The target is an FBD domain-containing protein from Brassicaceae.

Target sequence: MPNLRFLKVYKSKDDGNDLLHIPEETEFPRRLRLLHWKAYPRKSLPLRFYLENLVELKMRQSQLQKLWEGTKALTNLKKMDLSWSFNLKELPDFSNTTMLESLVLRGCKNLVEIHSSIGNLRRIEFLQMSFCVKLQVVPALFNLAPLAFVGM

Starting minibinder: MSLEEEYRKEYSTPEFKKKARKALKRVKKLLKEYRKGENKEEIAKELMKLMQILILLPNFYIPKQ

The two are predicted to dock like this:
């Protein structure tokens, strides 16, 4: 599937043996622009996570504990949604994801900190951190565009 | 019942809404002082504590400048 640009994976609602098995050595297509993977079952992304063309990453309800080590060259990434990923403890360095416009972390209840490089996200237009009950807010957030609340 | 619905029930009580309104007023004042450049470290510490209350609200976004 080297030319695949869109990959969407969804888990069945059944409790049975509908779990998607994914080898640790799995390589995502390098031309992938959109990756949606509900209930991604592993603690980390595959070793060969080289998605230079990726624009949108959506992994809601994942089993991820972290995304990747160090800095990845995801220079085209505009949207990231990790909502309800209960085991996520940290986010990576954002130094090479400066095109990010939307970051959604709703319900990441075990997320403790966000790397200070989040202050480098000059294009951020939507930052959702609702229900991150353990999150330690860092001063770098105060350098972003003004935050506002709706629905009070 | 979805987990989001459970969290909304917890953080929509009159007690929490009153606490969040107070925190929002204080954050607005502190951001003005933070932008002046004085006492940034002390102001940032208080902002961090107040923001931990506000991130529990169901809607949180950055307006365009």
């Amino acid at each position: 599937m080297p030319n695949l640009r869109f990959l969407k994976v969804y888990k069945s609602k059944d409790d049975g043996n509908d779990l998607l098995h994914i080898p640790e050595e799995t390589e995502f297509p390098r031309r992938l622009r959109l990756l949606h993977w509900k209930a991604y079952p592993r603690k980390s992304l595959p070793l060969r996570f080289y998605l230079e063309n990726l624009v949108e990453l959506k992994m809601r309800q994942s089993q991820l504990q972290k995304l990747w080590e160090g800095t990845k060259a995801l220079t085209n990434l505009k949207k990231m949604d990790l909502s309800w990923s209960f085991n996520l403890k940290e986010l990576p360095d954002f130094s090479n994801t400066t095109m990010l416009e939307s970051l959604v972390l709703r319900g990441c209840k075990n997320l403790v900190e966000i790397h200070s490089s989040i202050g480098n996200l000059r294009r951020i237009e939507f930052l959702q951190m609702s229900f991150c009950v353990k999150l330690q807010v860092v001063p770098a957030l105060f350098n972003l565009a003004p935050l506002a609340f709706v629905g009070m | 019942m979805s987990l989001e619905e459970e969290y909304r029930k917890e953080y929509s009580t009159p007690e929490f809404k009153k606490k969040a309104r107070k925190a929002l007023k204080r954050v607005k004042k502190l951001l003005k002082e933070y932008r002046k450049g004085e006492n940034k470290e002390e102001i940032a510490k208080e902002l961090m504590k107040l923001m931990q209350i506000l991130i529990l609200l169901p809607n949180f976004y950055i307006p365009k400048q």

All structures and binding effects described here are computational predictions, with no experimental measurements behind them.

What happens when the binder's Glu4 goes to Asp and Lys64 to Glu? Glu4, in the first helix, lies against target Trp84 and forms a salt bridge with Arg106, while Lys64, on the binder's strand, touches target Glu125. The mutant ranks about level with the starting design, which remains the baseline. Neither new residue can be placed reliably, so the contacts offer no explanation.

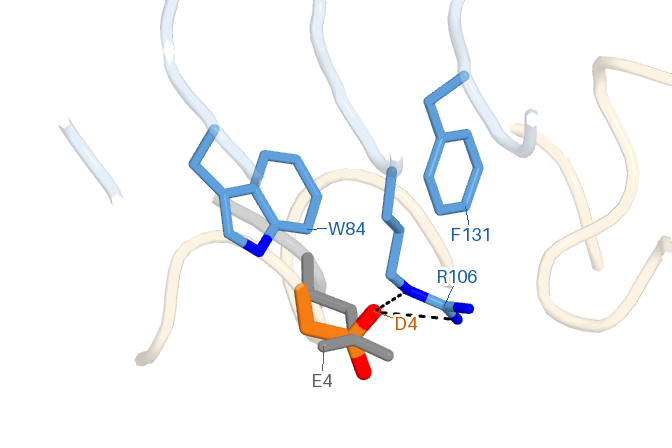
Glu4 to Asp near target Trp84, Arg106 and Phe131, with the old side chain in gray, the new one in orange and target residues in blue. Only one of the repeated predictions is pictured each time, with dashes for its possible hydrogen bonds; the text follows the consensus of the predictions, so the two can differ.

How does the binder respond to Leu54 to Ile with Leu57 to Ser? Leu54, in the third helix, meets target Phe149. Leu57, in the following loop, touches target Phe149 and Met152 and hydrogen-bonds to Ser130 through its backbone. The ranking hardly moves, and the baseline stays. Ile54 only grazes target Val150, while Ser57 keeps the Ser130 bond and the Met152 contact. A new salt bridge from binder Lys64 to target Glu125 may offset the lost packing.

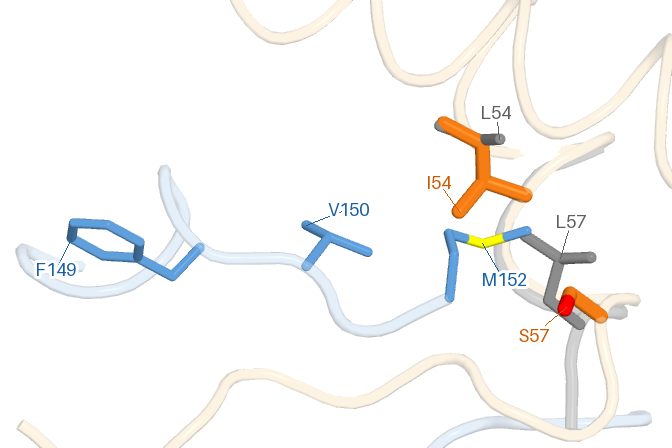
Leu57 to Ser and Leu54 to Ile, with target Phe149, Val150 and Met152.

What does Pro63 to Val do to the binder's strand? The proline rests against target Pro146, Leu147 and Ala148. This mutant ranks far higher and becomes the baseline. Val63 touches target Phe126 and forms a backbone hydrogen bond with Ala148, and the neighboring binder residues now pair with the target's backbone along the strand. Proline has no amide hydrogen to donate, so removing it probably allows this fuller pairing.

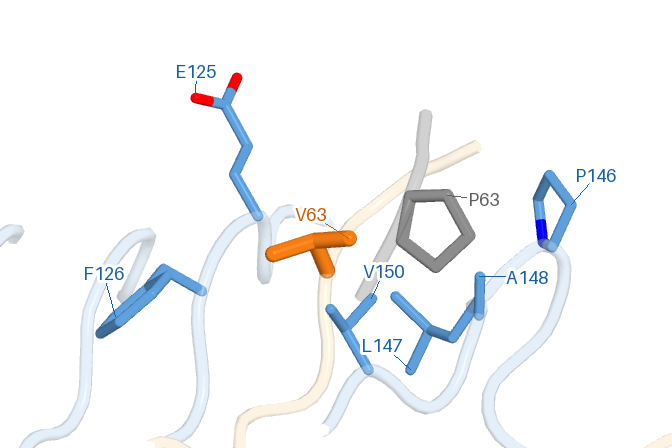
Pro63 to Val, with target Glu125, Phe126, Pro146, Leu147, Ala148 and Val150.

What is the effect of Met48 to Ala? From the binder's third helix, the methionine spans target Val137, Pro139 and Phe142. The replacement is computed to be unfavorable and is dropped. Ala48 reaches only Val137, so a methyl group is probably too small to cover this hydrophobic patch.

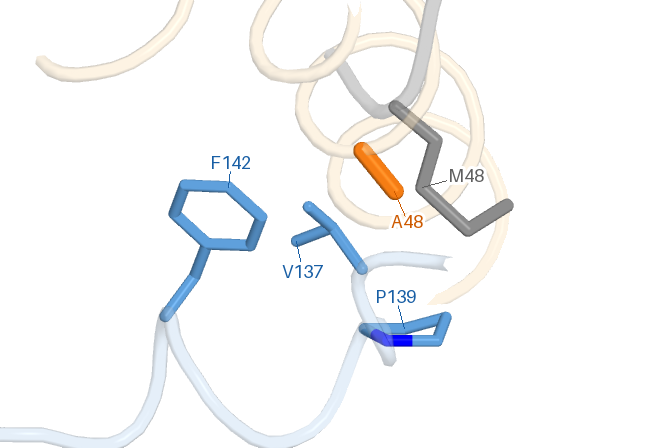
Met48 to Ala, with target Val137, Pro139 and Phe142.

How does Tyr34 to Arg fare in the binder's second helix? The tyrosine lies against target Phe142 and Asn143 and hydrogen-bonds to the latter. The mutant ranks lower, leaving the baseline in place. Arg34 still touches Phe142 and bonds to Asn143, and it adds a bond to the Phe142 backbone. Even so, a flexible, charged chain may suit this surface less well than an aromatic ring.

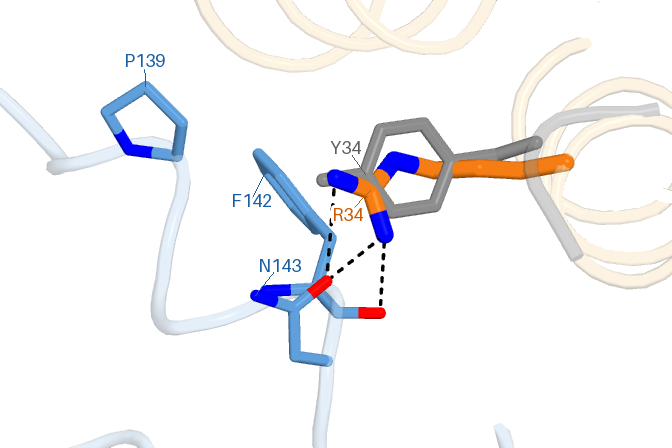
Tyr34 to Arg, with target Pro139, Phe142 and Asn143.

What comes of pairing Ala44 to Met with Gln65 to Ser? Ala44, in the binder's third helix, touches target Pro139. The terminal Gln65 lies along target Pro146, Leu147 and Ala148, with a backbone bond to Pro146. The pair is computed to be unfavorable and is set aside. Ser65 keeps that bond and adds another but packs less widely. Met44 reaches target Phe142 while binder Leu31 and Met48 lose it, so the larger side chain may displace its neighbors, though either replacement could be responsible.

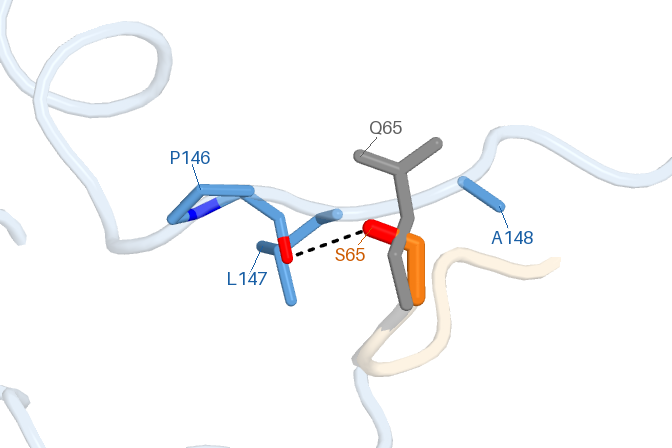
Gln65 to Ser, with target Pro146, Leu147 and Ala148.

Where does Leu24 to Tyr leave the binder? This second-helix leucine sits against target Phe149 and Gly151. The mutant falls below the baseline and is not kept. Tyr24 touches Phe149 and Val150 and hydrogen-bonds to the Phe149 backbone, but leaves Gly151. The bulkier ring may fit less well despite the added bond.

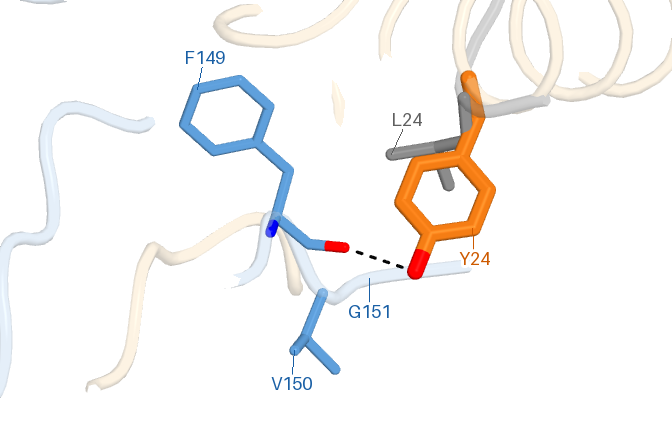
Leu24 to Tyr, with target Phe149, Val150 and Gly151.

And what of Leu24 to Ile, starting again from the leucine that touches target Phe149 and Gly151? It also ranks lower and is discarded. Ile24 keeps Gly151 but loses Phe149. Together with the tyrosine result, this suggests that shape matters here, with leucine alone of the three reaching both target residues.

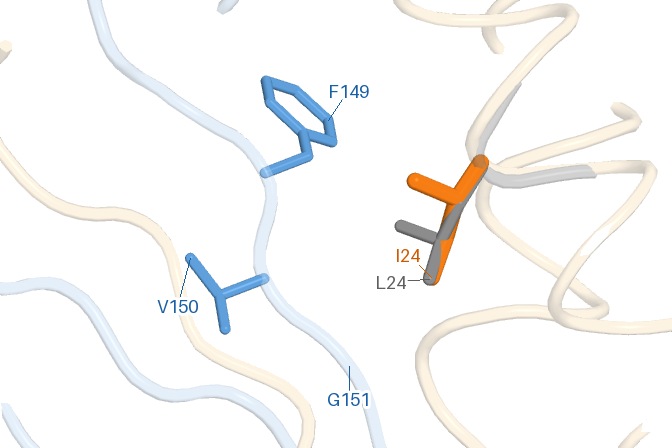
Leu24 to Ile, with target Phe149, Val150 and Gly151.

What follows from Lys64 to Met on the binder's strand? The lysine lies against target Glu125, and their backbones are hydrogen-bonded. The replacement is computed to be unfavorable, so lysine stays. Met64 keeps the bond and spreads onto target Ile124, Ala145, Pro146 and Leu147, yet the wider contact brings no benefit. Losing the positive charge near Glu125 might matter, but the earlier mutant containing Glu64 ranked level with its own baseline, leaving the cause uncertain.

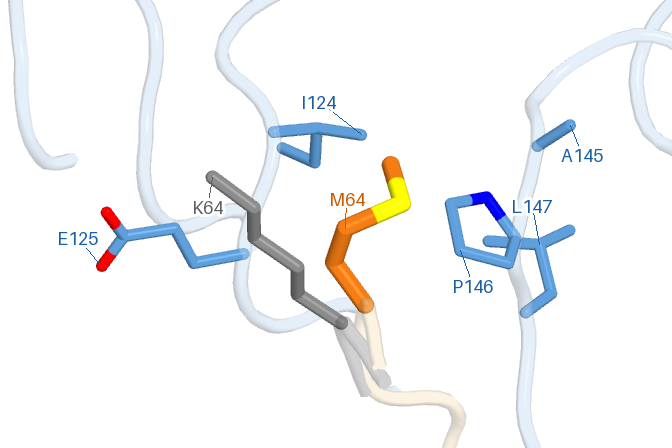
Lys64 to Met, with target Ile124, Glu125, Ala145, Pro146 and Leu147.

How do Ala44 to Met and Tyr61 to Ile work together? Binder Ala44 touches target Pro139, while Tyr61, on the strand, covers target Phe126, Gln128 and Val150 and pairs with the Val150 backbone. The mutant ranks far lower and is abandoned. Ile61 retains the same partners, and Met44 again reaches Phe142, but binder Tyr34 loses its contact with Phe142 and its bond to Asn143. Crowding by methionine, loss of the broad ring at position 61, or both could explain the drop.

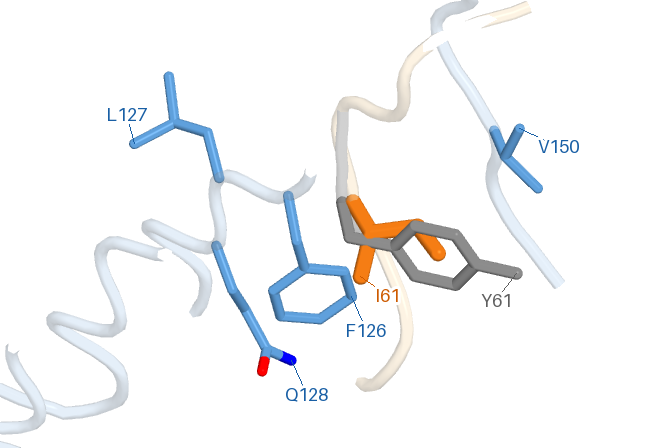
Tyr61 to Ile, with target Phe126, Leu127, Gln128 and Val150.

What difference does Ile62 to Leu make? This binder strand residue nestles among target Leu127, Leu147 and Phe149, with a backbone bond to Leu127. The computed effect is unfavorable, and the baseline holds. Leu62 loses Phe149, and binder Gln65 loses its bond to target Pro146 and some packing. Isoleucine branches close to the backbone, which suits strands and may help anchor the binder's tail.

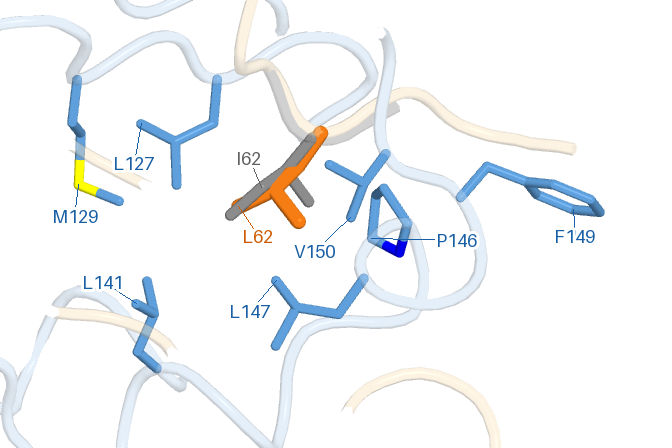
Ile62 to Leu, with target Leu127, Met129, Leu141, Pro146, Leu147, Phe149 and Val150.

What happens with Tyr34 to Met and Leu47 to His? Both binder residues touch target Phe142, from the second and third helices respectively, and Tyr34 also bonds to Asn143. The combination is computed to be strongly unfavorable and is not carried forward. Met34 loses Asn143, His47 touches Leu141 and Phe142, and binder Met48 and Met51 both lose Phe142. A polar histidine and the missing tyrosine may each disturb this hydrophobic cluster, but their effects cannot be separated.

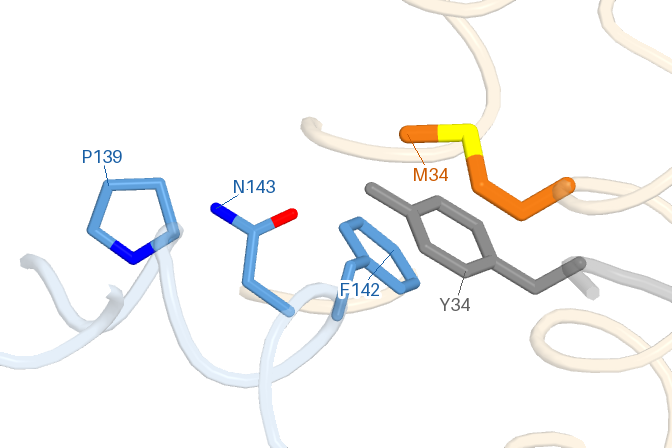
Tyr34 to Met, with target Pro139, Phe142 and Asn143.

How does the binder take Glu10 to Lys with Leu47 to Met? Glu10, in the first helix, has no lasting contact with the target, while Leu47 touches target Phe142. The mutant ranks higher, and both replacements join Val63 in the baseline. Lys10 likewise makes no lasting contact, and Met47 stays on Phe142. Elsewhere, binder Arg8 gains target Phe131 and Leu56 gains Val133. Flexible methionine may fit the ring better, or the charge reversal may help indirectly; the contacts do not settle which.

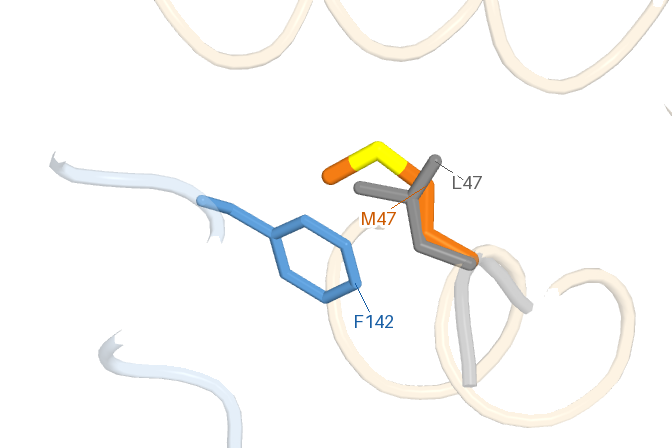
Leu47 to Met, with target Phe142.

What do Glu4 to Leu and Arg8 to Val do in the binder's first helix? Glu4 touches target Trp84 and forms a salt bridge with Arg106, while Arg8 touches Phe131 and sits near the like charge of Arg106. Together they are computed to be unfavorable, so neither is kept. Leu4 meets Trp84 and Phe131, but Val8 scarcely reaches Phe131. Losing the salt bridge and the long side chain at position 8 may outweigh any relief from repulsion.

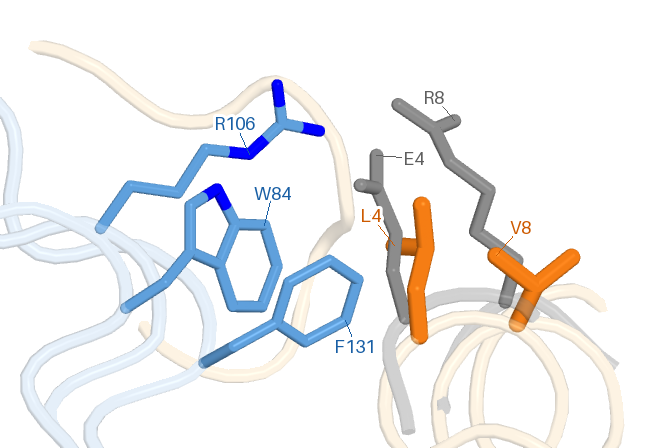
Glu4 to Leu and Arg8 to Val, with target Trp84, Arg106 and Phe131.

What about Leu3 to Ala with Arg8 to Glu in the same helix? Leu3 touches target Trp84, Phe86 and Lys109, and Arg8 lies against Phe131 near Arg106. This mutant ranks below the baseline and is dropped. Glu8 keeps Phe131 and turns the repulsion into a salt bridge with Arg106, while Ala3 keeps the aromatic partners but loses Lys109. Reduced packing at position 3 may cost more than the bridge supplies, though neither replacement is tested alone.

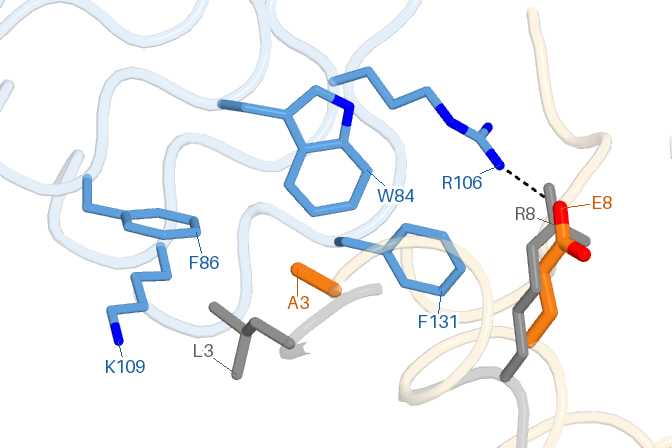
Leu3 to Ala and Arg8 to Glu, with target Trp84, Phe86, Arg106, Lys109 and Phe131.

How does Tyr34 to Arg behave now that the baseline carries Lys10 and Met47? The tyrosine still touches target Phe142 and bonds to Asn143. Once again the mutant ranks lower, and tyrosine stays. Arg34 makes the same contacts as it did earlier, while the neighboring binder Arg35 loses its bond to the target's Leu147 backbone. The repeated result supports a preference for the aromatic ring.

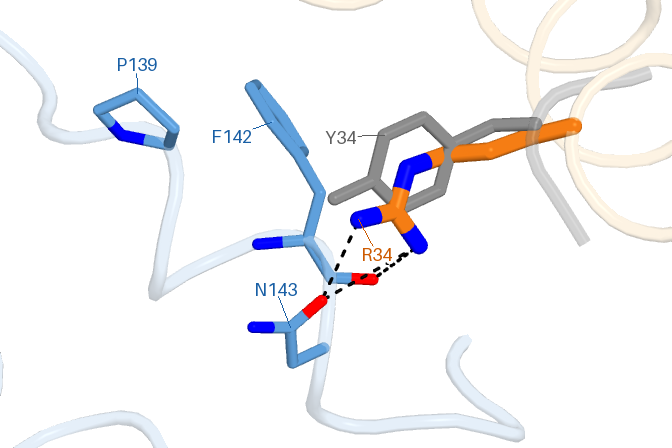
Tyr34 to Arg, with target Pro139, Phe142 and Asn143.

What results from Leu31 to Tyr with Met51 to Trp? Leu31, in the binder's second helix, touches target Phe149, and Met51, in the third, meets Val137, Phe142 and Phe149. The pair is computed to be unfavorable and is left behind. Trp51 additionally reaches target Met129 and Leu141. Tyr31 bonds to the target's Leu147 backbone, while binder Arg35 loses its bond there. The larger rings may crowd the core or merely trade one interaction for another.

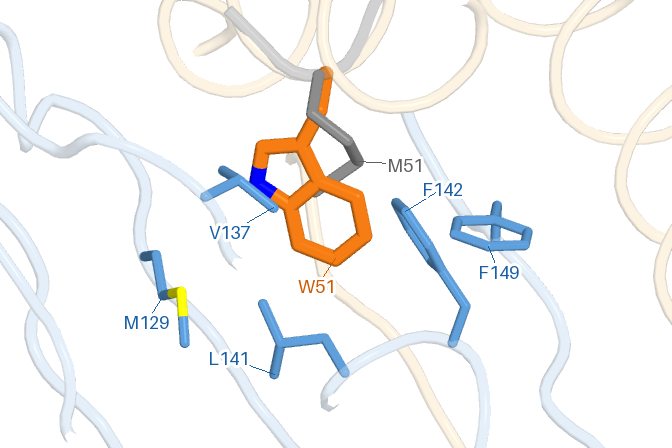
Met51 to Trp, with target Met129, Val137, Leu141, Phe142 and Phe149.

What is the effect of Met48 to Val with Val63 to Ala? Binder Met48 now touches target Pro139 and Phe142, while Val63 touches Phe126 and pairs with the Ala148 backbone. The computed effect is about neutral, and the baseline is unchanged. Val48 keeps both partners, which alanine at that position did not. Ala63 loses Phe126 but keeps the backbone bond, suggesting that the earlier gain at position 63 owes more to removing proline than to valine's side chain.

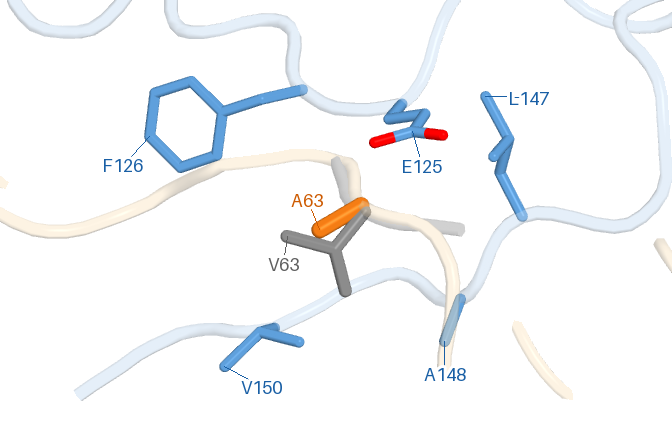
Val63 to Ala, with target Glu125, Phe126, Leu147, Ala148 and Val150.

How do Leu57 to Asn and Phe60 to Glu affect the binder's loop? Leu57 only brushes target Ser130, Phe131 and Gly151, while Phe60 rests on target Phe149. The mutant ranks far lower and is not kept. Asn57 just grazes Ser130, and Glu60 makes a backbone bond to Ser130 but loses Phe149. Since an earlier mutant tolerated serine at position 57, putting a charge in place of the Phe60 ring is the likelier cause, although it is not isolated.

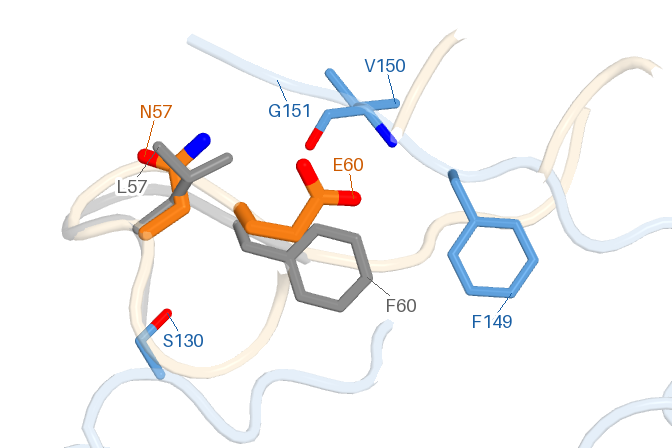
Phe60 to Glu and Leu57 to Asn, with target Ser130, Phe149, Val150 and Gly151.

The best design overall carries Pro63 to Val, Glu10 to Lys and Leu47 to Met. It ranks far higher than the start, and its interface is predicted with confidence.

Final sequence: MSLEEEYRKKYSTPEFKKKARKALKRVKKLLKEYRKGENKEEIAKEMMKLMQILILLPNFYIVKQ

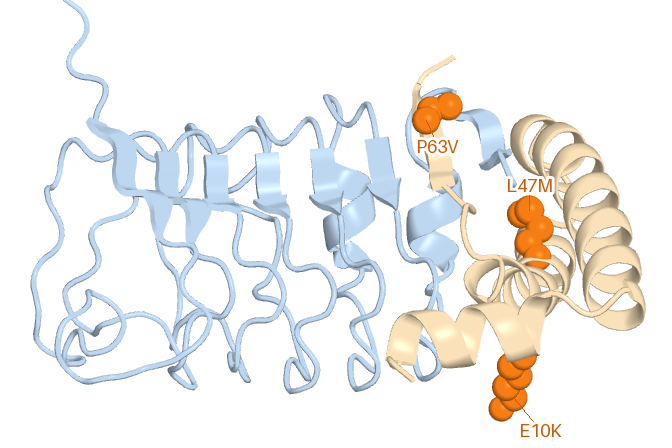
The whole final complex, with the target in pale blue, the binder in pale orange and the side chains that differ from the start as orange spheres.

For this target, the predictions most clearly favor a binder strand free to make backbone hydrogen bonds, with residues 61 to 65 pairing with target Val150, Leu127, Ala148, Glu125 and Pro146. That means avoiding proline at position 63, where valine serves and alanine appears tolerable. They also favor Ile62 over leucine and Lys64 over methionine, and support keeping Tyr61.

Around target Phe142 and Phe149, the predictions favor hydrophobic side chains of fitting shape: binder Leu24, Leu31, Met47, Met51 and Phe60, with methionine or possibly valine at position 48 and a small residue at 44. Binder Tyr34 offers both a ring for Phe142 and a hydrogen bond for Asn143. In the binder's first helix, they support keeping Leu3 against target Trp84 and Phe86, Glu4 beside Arg106, and Arg8 against Phe131.

The predictions disfavor alanine at position 48, arginine at 34, and mutants that put polar residues at 47 or 60 or extra bulk into the core. Several of these preferences rest on paired replacements and remain tentative. Added contacts often come with a lower rank, so the predictions favor preserving strand pairing and a close hydrophobic fit over simply touching more of the target.